# Side-chain replacements in a minibinder against a bacterial HIT protein

The target is a bacterial histidine triad (HIT) protein.

Target sequence: MPERFVLHPQLAADTFAVKELSLCRLVAMNCRAVPWLILVPRIAGAREIIDLAAAEQQQLIIEIALVSRLLQTEFKPDKINVAALGNVVPQLHVHIIARFTHDAAWPKPVWGNVNIEPYKPEDAEAFLNRLLNSKLLS

Starting binder sequence: SEEEDAELDELIAQVRVQFRQYLEDLGLSEEEIDRLFREFRRYAKKRGFKGGYRELVREFARFLKSLQ

Backbone model:
């Protein structure tokens, strides 16, 4: 029998809760270097995109597009990176990251190329409010 | 109520996890962080805090500012 969906402990520790979408839990990486969001499909045992039913795969793309539009609208990045890297955290999760030609890692991926600096509480509050006040998430 | 206290304690634990590194970078020891979050709990209860995680983050930011 499938178990209930539980967010992986490492993801829970590394992120702020943002919102429950139709398929995914939306969380924000606690790294102030770039706006960095993560979608976690609430499907117990999912490790890979192919573990999702076809309708769930379609819904995941819809939600990736929604979050991409949110980042584009709010932060006007030069590029959006979309990646699913599961070597450390095998629970299926998709990163959606606003990238700027002036960010610390450009043009490299953020992994291994930015300092993971946590938000100050007031900056985290402001970031979360900015996301949640968007009409795209209301 | 006992349900409200349990809910608040769960939220405070989340806030503590999220801001632990920030507090350590400021130079606080584990003992000082423990004390800080006990004081924060009292502060939130005294103010009649009601709300979810996002609202508690705002309250924590306000609390830290009140200590300067």
């Amino acid at each position: 029998m499938p178990e209930r969906f539980v967010l992986h402990p490492q993801l829970a520790a590394d992120t702020f809760a943002v919102k429950e979408l139709s398929l995914c839990r939306l969380v924000a990486m606690n790294c102030r270097a770039v706006p960095w969001l993560i979608l976690v499909p609430r499907i117990a045992g999912a490790r890979e995109i192919i573990d999702l039913a076809a309708a769930e795969q379609q819904q995941l793309i819809i939600e990736i597009a929604l979050v991409s539009r949110l980042l584009q609208t709010e932060f006007k990045p030069d590029k959006i990176n979309v990646a699913a890297l599961g070597n450390v955290v095998p629970q299926l999760h998709v990163h959606i990251i606003a990238r700027f030609t002036h960010d610390a890692a450009w043009p490299k991926p953020v992994w291994g190329n930015v300092n993971i600096e946590p938000y100050k509480p007031e900056d985290a509050e402001a970031f979360l409010n900015r996301l949640l006040n968007s009409k795209l998430l209301s | 109520s006992e349900e409200e206290d349990a809910e608040l304690d769960e939220l405070i634990a989340q806030v503590r996890v999220q801001f632990r590194q920030y507090l350590e970078d400021l130079g606080l020891s584990e003992e000082e962080i423990d004390r800080l979050f006990r004081e924060f709990r009292r502060y939130a209860k005294k103010r009649g805090f009601k709300g979810g995680y996002r609202e508690l983050v705002r309250e924590f930011a306000r609390f830290l500012k009140s200590l300067q």

All structures and effects described here are computed from a model, so they are plausible predictions that no measurement has checked.

## Y53N + R58F

Making Y53N + R58F in the starting design gives a large predicted gain. Both positions lie in the binder's third helix. Tyr53 rested against target Phe16, whereas Asn53 touches target Ala17 and hydrogen-bonds to its backbone. Arg58 formed a salt bridge with target Glu125; Phe58 gives up that charge pair and lies along the target helix at Glu125, Leu128 and Asn129.

Nearby, binder Arg54 gains a hydrogen bond to the backbone of target Val18, binder Val57 meets target Phe16, and binder Ala61 trades target Glu122 for Glu125. Hydrogen bonding along the strand and broader coverage of the helix may both help, but their shares cannot be separated. This mutant becomes the running best.

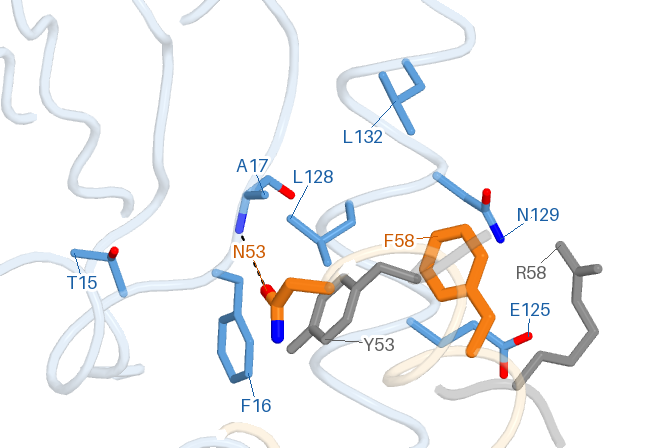
Y53N + R58F, with old side chains in gray, new ones in orange and target residues, including Phe16, Ala17, Glu125 and Leu128, in blue. These views use one predicted model apiece and draw its polar contacts as dashes; only those that persist from model to model count as bonds in the text.

## S29D + N53L

With S29D + N53L, computed binding goes down. Binder position 29, in a loop, has no lasting contact with the target as either residue. Leu53 has no polar group to hydrogen-bond with target Ala17 and loses touch with the target. The contacts of binder Val57 with target Phe16 and binder Ala61 with target Glu125 also go, although binder Tyr22 picks up target Pro118. Losing the asparagine is the likelier cause. Neither replacement is kept.

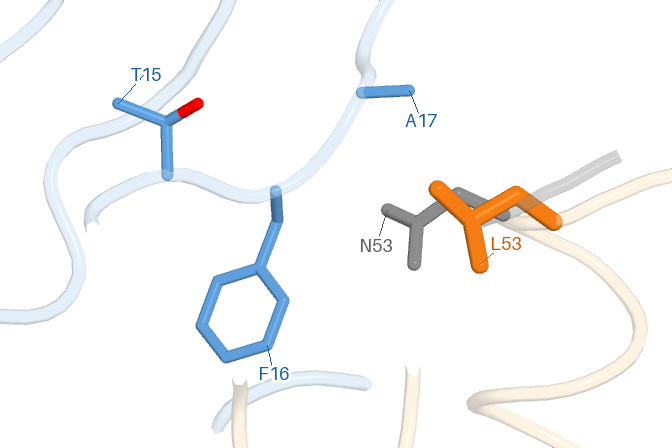
N53L beside target Thr15, Phe16 and Ala17.

## Q18N + V57I

The modelled interaction gets weaker with Q18N + V57I. In the binder's first helix, Asn18 does what Gln18 did: it hydrogen-bonds to the backbone of target Thr15, leans on target Phe16 and bonds through its own backbone to target Asn30. Ile57, like the valine, sits against target Phe16. The contacts do not explain the loss, and the running best is unchanged.

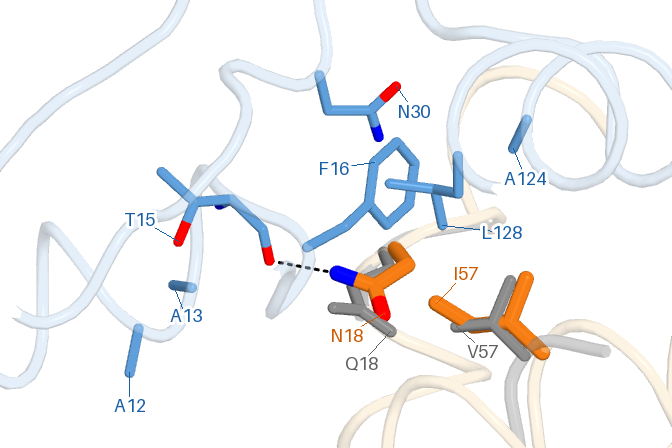
Q18N + V57I among target residues including Thr15, Phe16, Asn30 and Leu128.

## Q18E + L64I

Q18E + L64I brings a predicted loss. Glu18 still meets target Phe16 and Asn30 but lacks the hydrogen bond to the Thr15 backbone, plausibly because a carboxylate cannot donate one as glutamine's amide can. In the third helix, Ile64 only grazes target Pro121, against which Leu64 was seated. Either change could be responsible, and both are dropped.

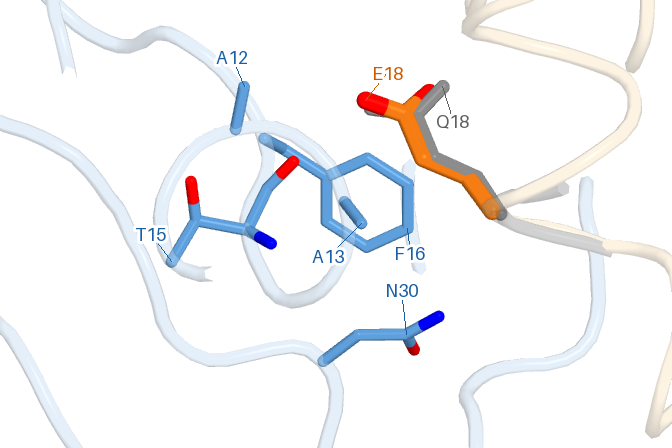
Q18E near target Thr15, Phe16 and Asn30.

## K46R

K46R leaves computed binding about the same. The position is in the binder's second helix, where neither lysine nor arginine engages the target steadily, and the positive charge is conserved. The running best keeps Lys46.

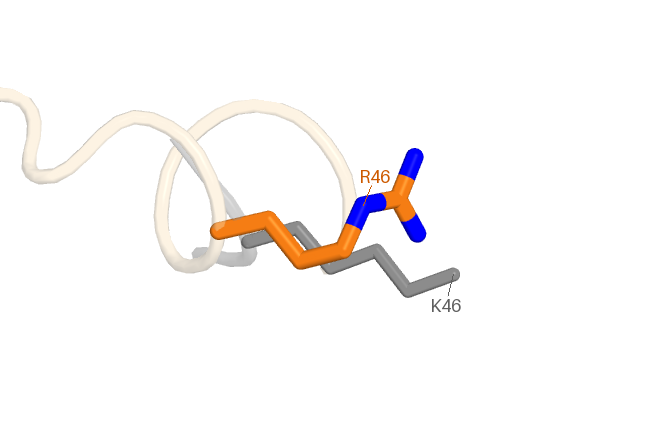
K46R, with no target residue near enough to be drawn.

## Y22I + R54M

The mutant Y22I + R54M shows no clear predicted change. In the first helix, Tyr22 lay against target Lys120 and Pro121; Ile22 covers Pro118, Tyr119 and Lys120 of the target loop instead. In the third helix, Met54 retains the contact with target Leu132 but loses those of Arg54 with target Ala17 and Val18, including the backbone hydrogen bond. Both positions may be tolerant, or a gain at one may offset a loss at the other. The pair is not carried forward.

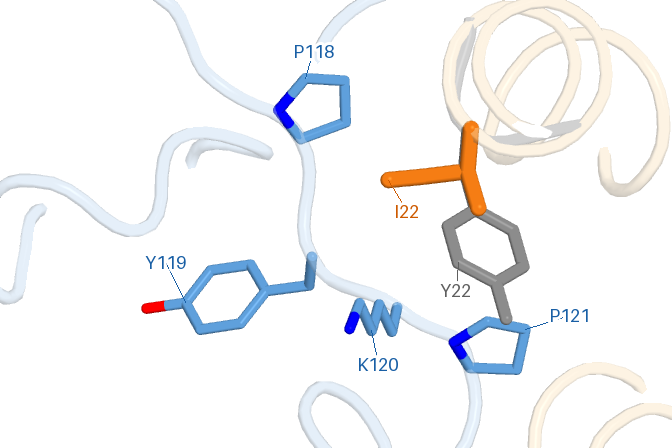
Y22I alongside target Pro118, Tyr119, Lys120 and Pro121.

## K65Q

With K65Q, the modelled interaction holds roughly level. Lys65, late in the binder's third helix, only brushes target Glu125, and Gln65 has no persistent contact. The opposite charges of lysine and glutamate apparently contribute little here. The running best stays as it is.

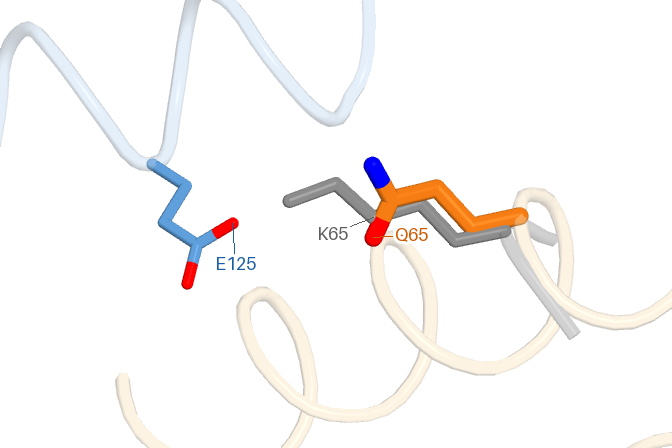
K65Q near target Glu125.

## Q14L + Q18R

Computed binding goes down sharply with Q14L + Q18R, both in the first helix. Leu14 settles against target Ala12, which Gln14 hardly reached. Arg18 keeps the glutamine's contacts, adds a hydrogen bond to the backbone of target Ala12 and presses on target Thr15. Elsewhere, however, binder Asn53 loses its hydrogen bond to target Ala17.

The larger arginine may disturb how the binder sits along the strand, though the leucine cannot be ruled out. Added local contacts need not improve the interface as a whole. Neither replacement is kept.

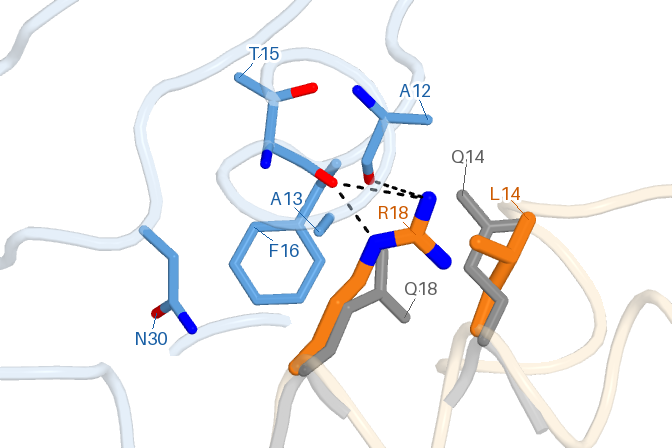
Q14L + Q18R with target Ala12, Ala13, Thr15, Phe16 and Asn30.

## A61L

A61L produces a large predicted loss. Ala61, in the third helix, fits against target Pro121 and Glu125, but with leucine there the model cannot place the binder reliably. Leucine may reach too far for the space between the two helices, although there are no dependable new contacts to confirm this. The replacement is dropped.

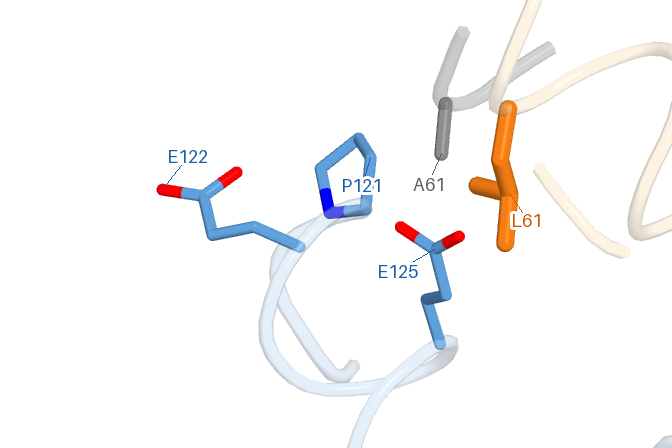
A61L facing target Pro121, Glu122 and Glu125.

## F19L

The modelled interaction gets much weaker with F19L. From the first helix, Phe19 bridges Phe16 on the target strand and Pro121 and Ala124 on the target helix. Leu19 no longer reaches Ala124, and binder Ala61 loses target Glu125. New contacts from binder Tyr22 to target Pro118 and binder Arg54 to target Leu128 do not compensate. This lone replacement suggests that being hydrophobic is not enough here, and that the ring's size and flat shape matter. Phe19 stays.

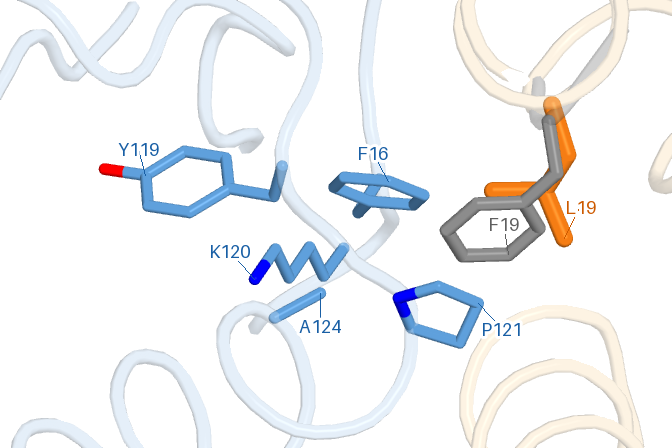
F19L among target residues including Phe16, Pro121 and Ala124.

## K65H

K65H makes little difference to computed binding. His65 has no stable target contact in place of the lysine's faint touch on target Glu125. As with glutamine, this points to a position at the fringe of the interface. Lys65 is retained.

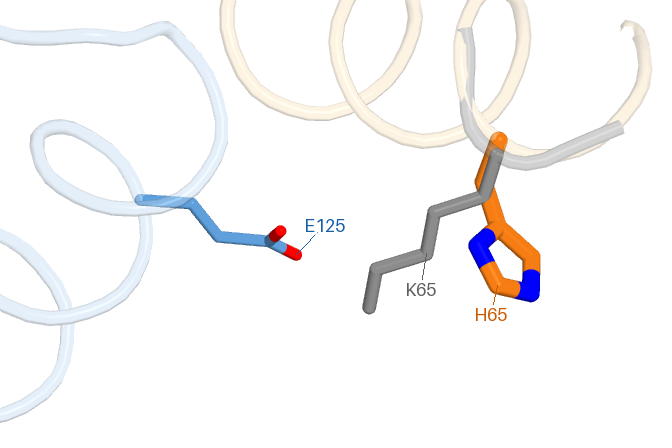
K65H near target Glu125.

## N53R + F58L

A large predicted loss follows N53R + F58L. Arg53 still touches target Ala17 and also reaches Ala12, but its hydrogen bonds go to the backbone of target Ala12 and Thr15 instead of Ala17. Leu58 holds on to target Glu125 and lets go of Leu128 and Asn129. Binder Val17 also comes away from target Ala13.

Probably arginine is too long to reproduce the asparagine's bond and leucine too small to cover the helix, but their costs are not isolated. The running best keeps Asn53 and Phe58.

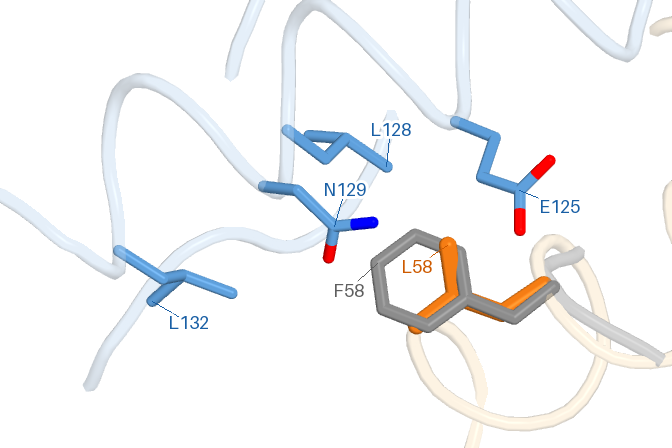
F58L against target Glu125, Leu128, Asn129 and Leu132.

## E4D

After E4D, the modelled interaction is about as strong as before. The replacement shortens an acidic side chain near the start of the binder's first helix, and neither form has a steady partner on the target. It is not adopted.

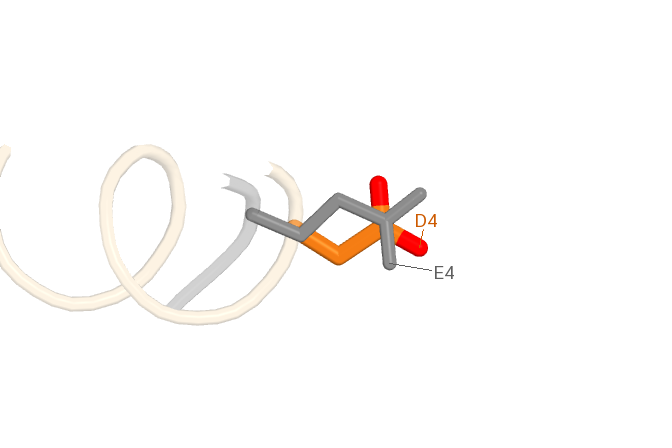
E4D, with no target residue close enough to appear.

## Q18V + F19V

With Q18V + F19V, computed binding falls steeply. Gln18 and Phe19 both lay against target Phe16, with the glutamine bonded to the backbone of target Thr15 and the ring extending to target Pro121 and Ala124. The mutant has no trustworthy bound arrangement. Valine offers neither the amide nor the ring and is less favorable in a helix, any of which could contribute. Both replacements are discarded.

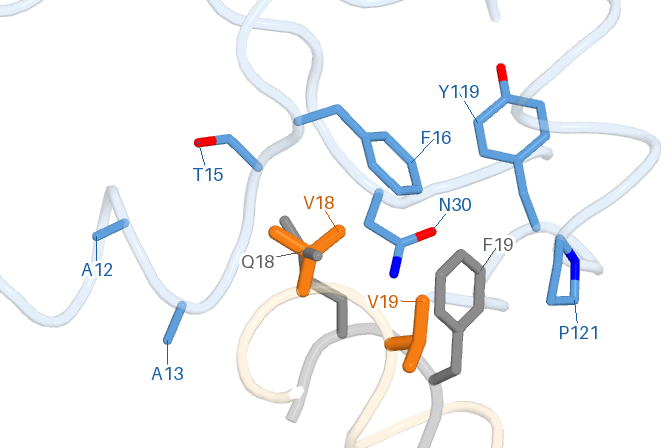
Q18V + F19V with target residues including Thr15, Phe16, Asn30 and Pro121.

## Q18M

Q18M makes the modelled interaction far weaker. Met18 preserves the contact with target Phe16 and the bond from its own backbone to target Asn30, but the hydrogen bond to target Thr15 disappears. Since methionine is similar in length to glutamine, this lone replacement points to the amide as important.

That bond may not be the whole story: the Asn18 and Arg18 mutants kept it and still lost ground, though each carried a second replacement. Gln18 stays.

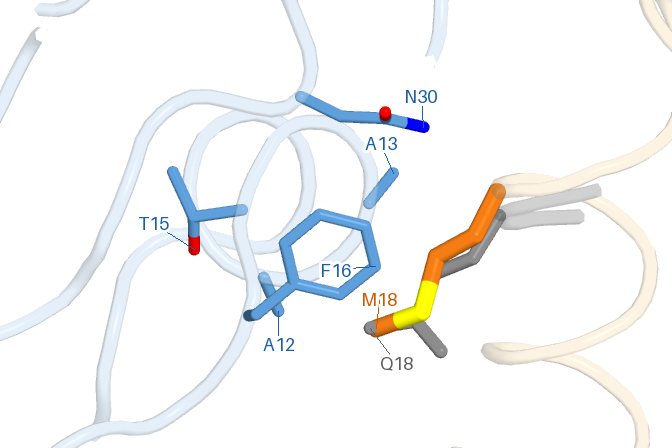
Q18M beside target Thr15, Phe16 and Asn30.

## A61V

A61V yields a predicted gain. Val61 keeps the alanine's contacts with target Pro121 and Glu125 and adds target Glu122. Taken with the leucine result, this suggests a shallow space that a short, branched side chain fills and a longer one overfills. This mutant becomes the running best.

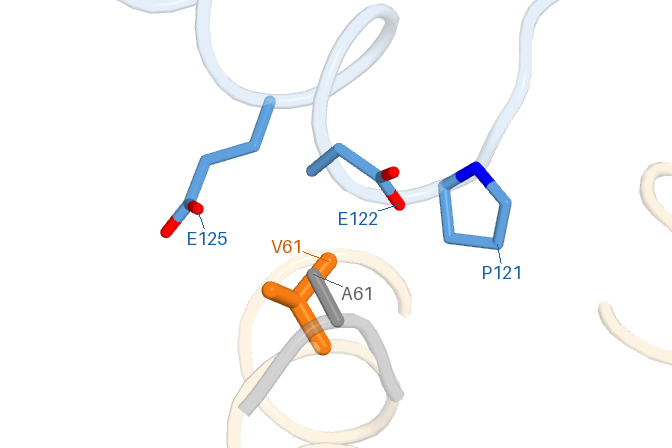
A61V facing target Pro121, Glu122 and Glu125.

## Y22E

Computed binding drops a long way with Y22E. Tyr22 rested on target Lys120 and Pro121, and with glutamate the model finds no convincing placement for the binder. The nearby lysine evidently does not make an acid suitable. Because the Ile22 mutant held level, the likely need is for nonpolar surface against the target's prolines and the lysine's hydrocarbon stem. Tyr22 is kept.

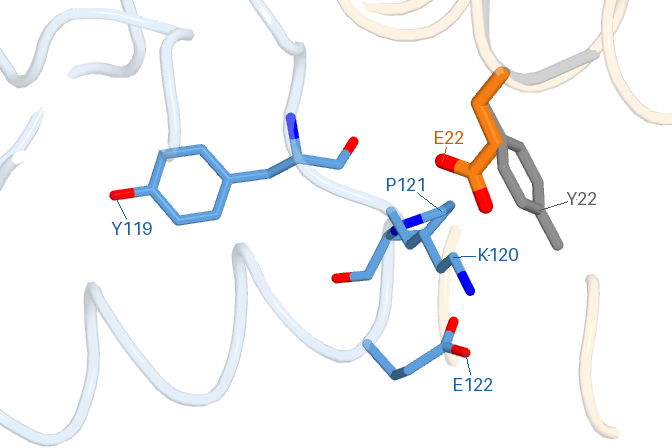
Y22E, laid onto the earlier design's pose, with target Tyr119, Lys120, Pro121 and Glu122.

## The final design

The best design overall carries Y53N + R58F + A61V. It shows a large predicted gain over the start, and its interface is modelled with confidence.

Final binder sequence: SEEEDAELDELIAQVRVQFRQYLEDLGLSEEEIDRLFREFRRYAKKRGFKGGNRELVFEFVRFLKSLQ

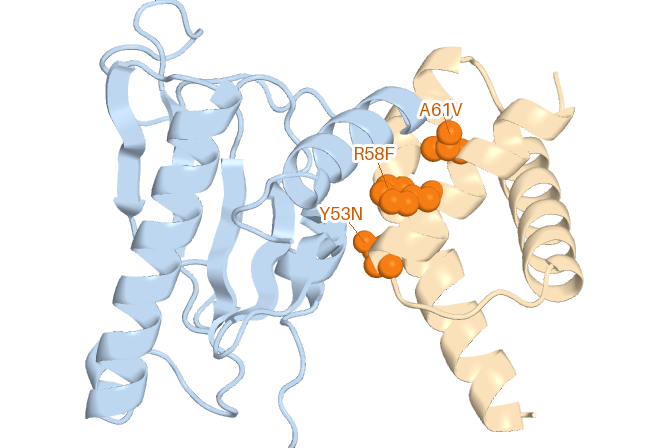
The whole final complex, with the target in pale blue, the binder in pale orange and side chains that differ from the start as orange spheres.

## What this target wants from a binder

The predictions favor a binder that hydrogen-bonds to the target backbone from Thr15 to Val18 while covering target Phe16, Pro121 and the helix beyond with well-fitted nonpolar groups.

On the binder's first helix, they favor glutamine at 18 for the bond to target Thr15, phenylalanine at 19 to span strand and helix, and tyrosine or perhaps isoleucine at 22. On the third helix, they favor asparagine at 53 together with phenylalanine at 58, a pair whose benefit is only seen jointly, and a compact valine at 61. Binder Arg54, Val57, Phe60 and Leu64 complete that face, and binder Gln14, Val17 and Gln21 add contacts from the first helix, though none of these is tested alone.

The predictions argue against replacing binder Gln18, shrinking the ring at 19 or probably at 58, and placing glutamate at 22 or leucine at 61. Leucine and arginine at 53 also look unfavorable, although each comes with a second replacement. The changes tried at binder positions 4, 46 and 65, outside the interface or at its edge, leave computed binding about where it was.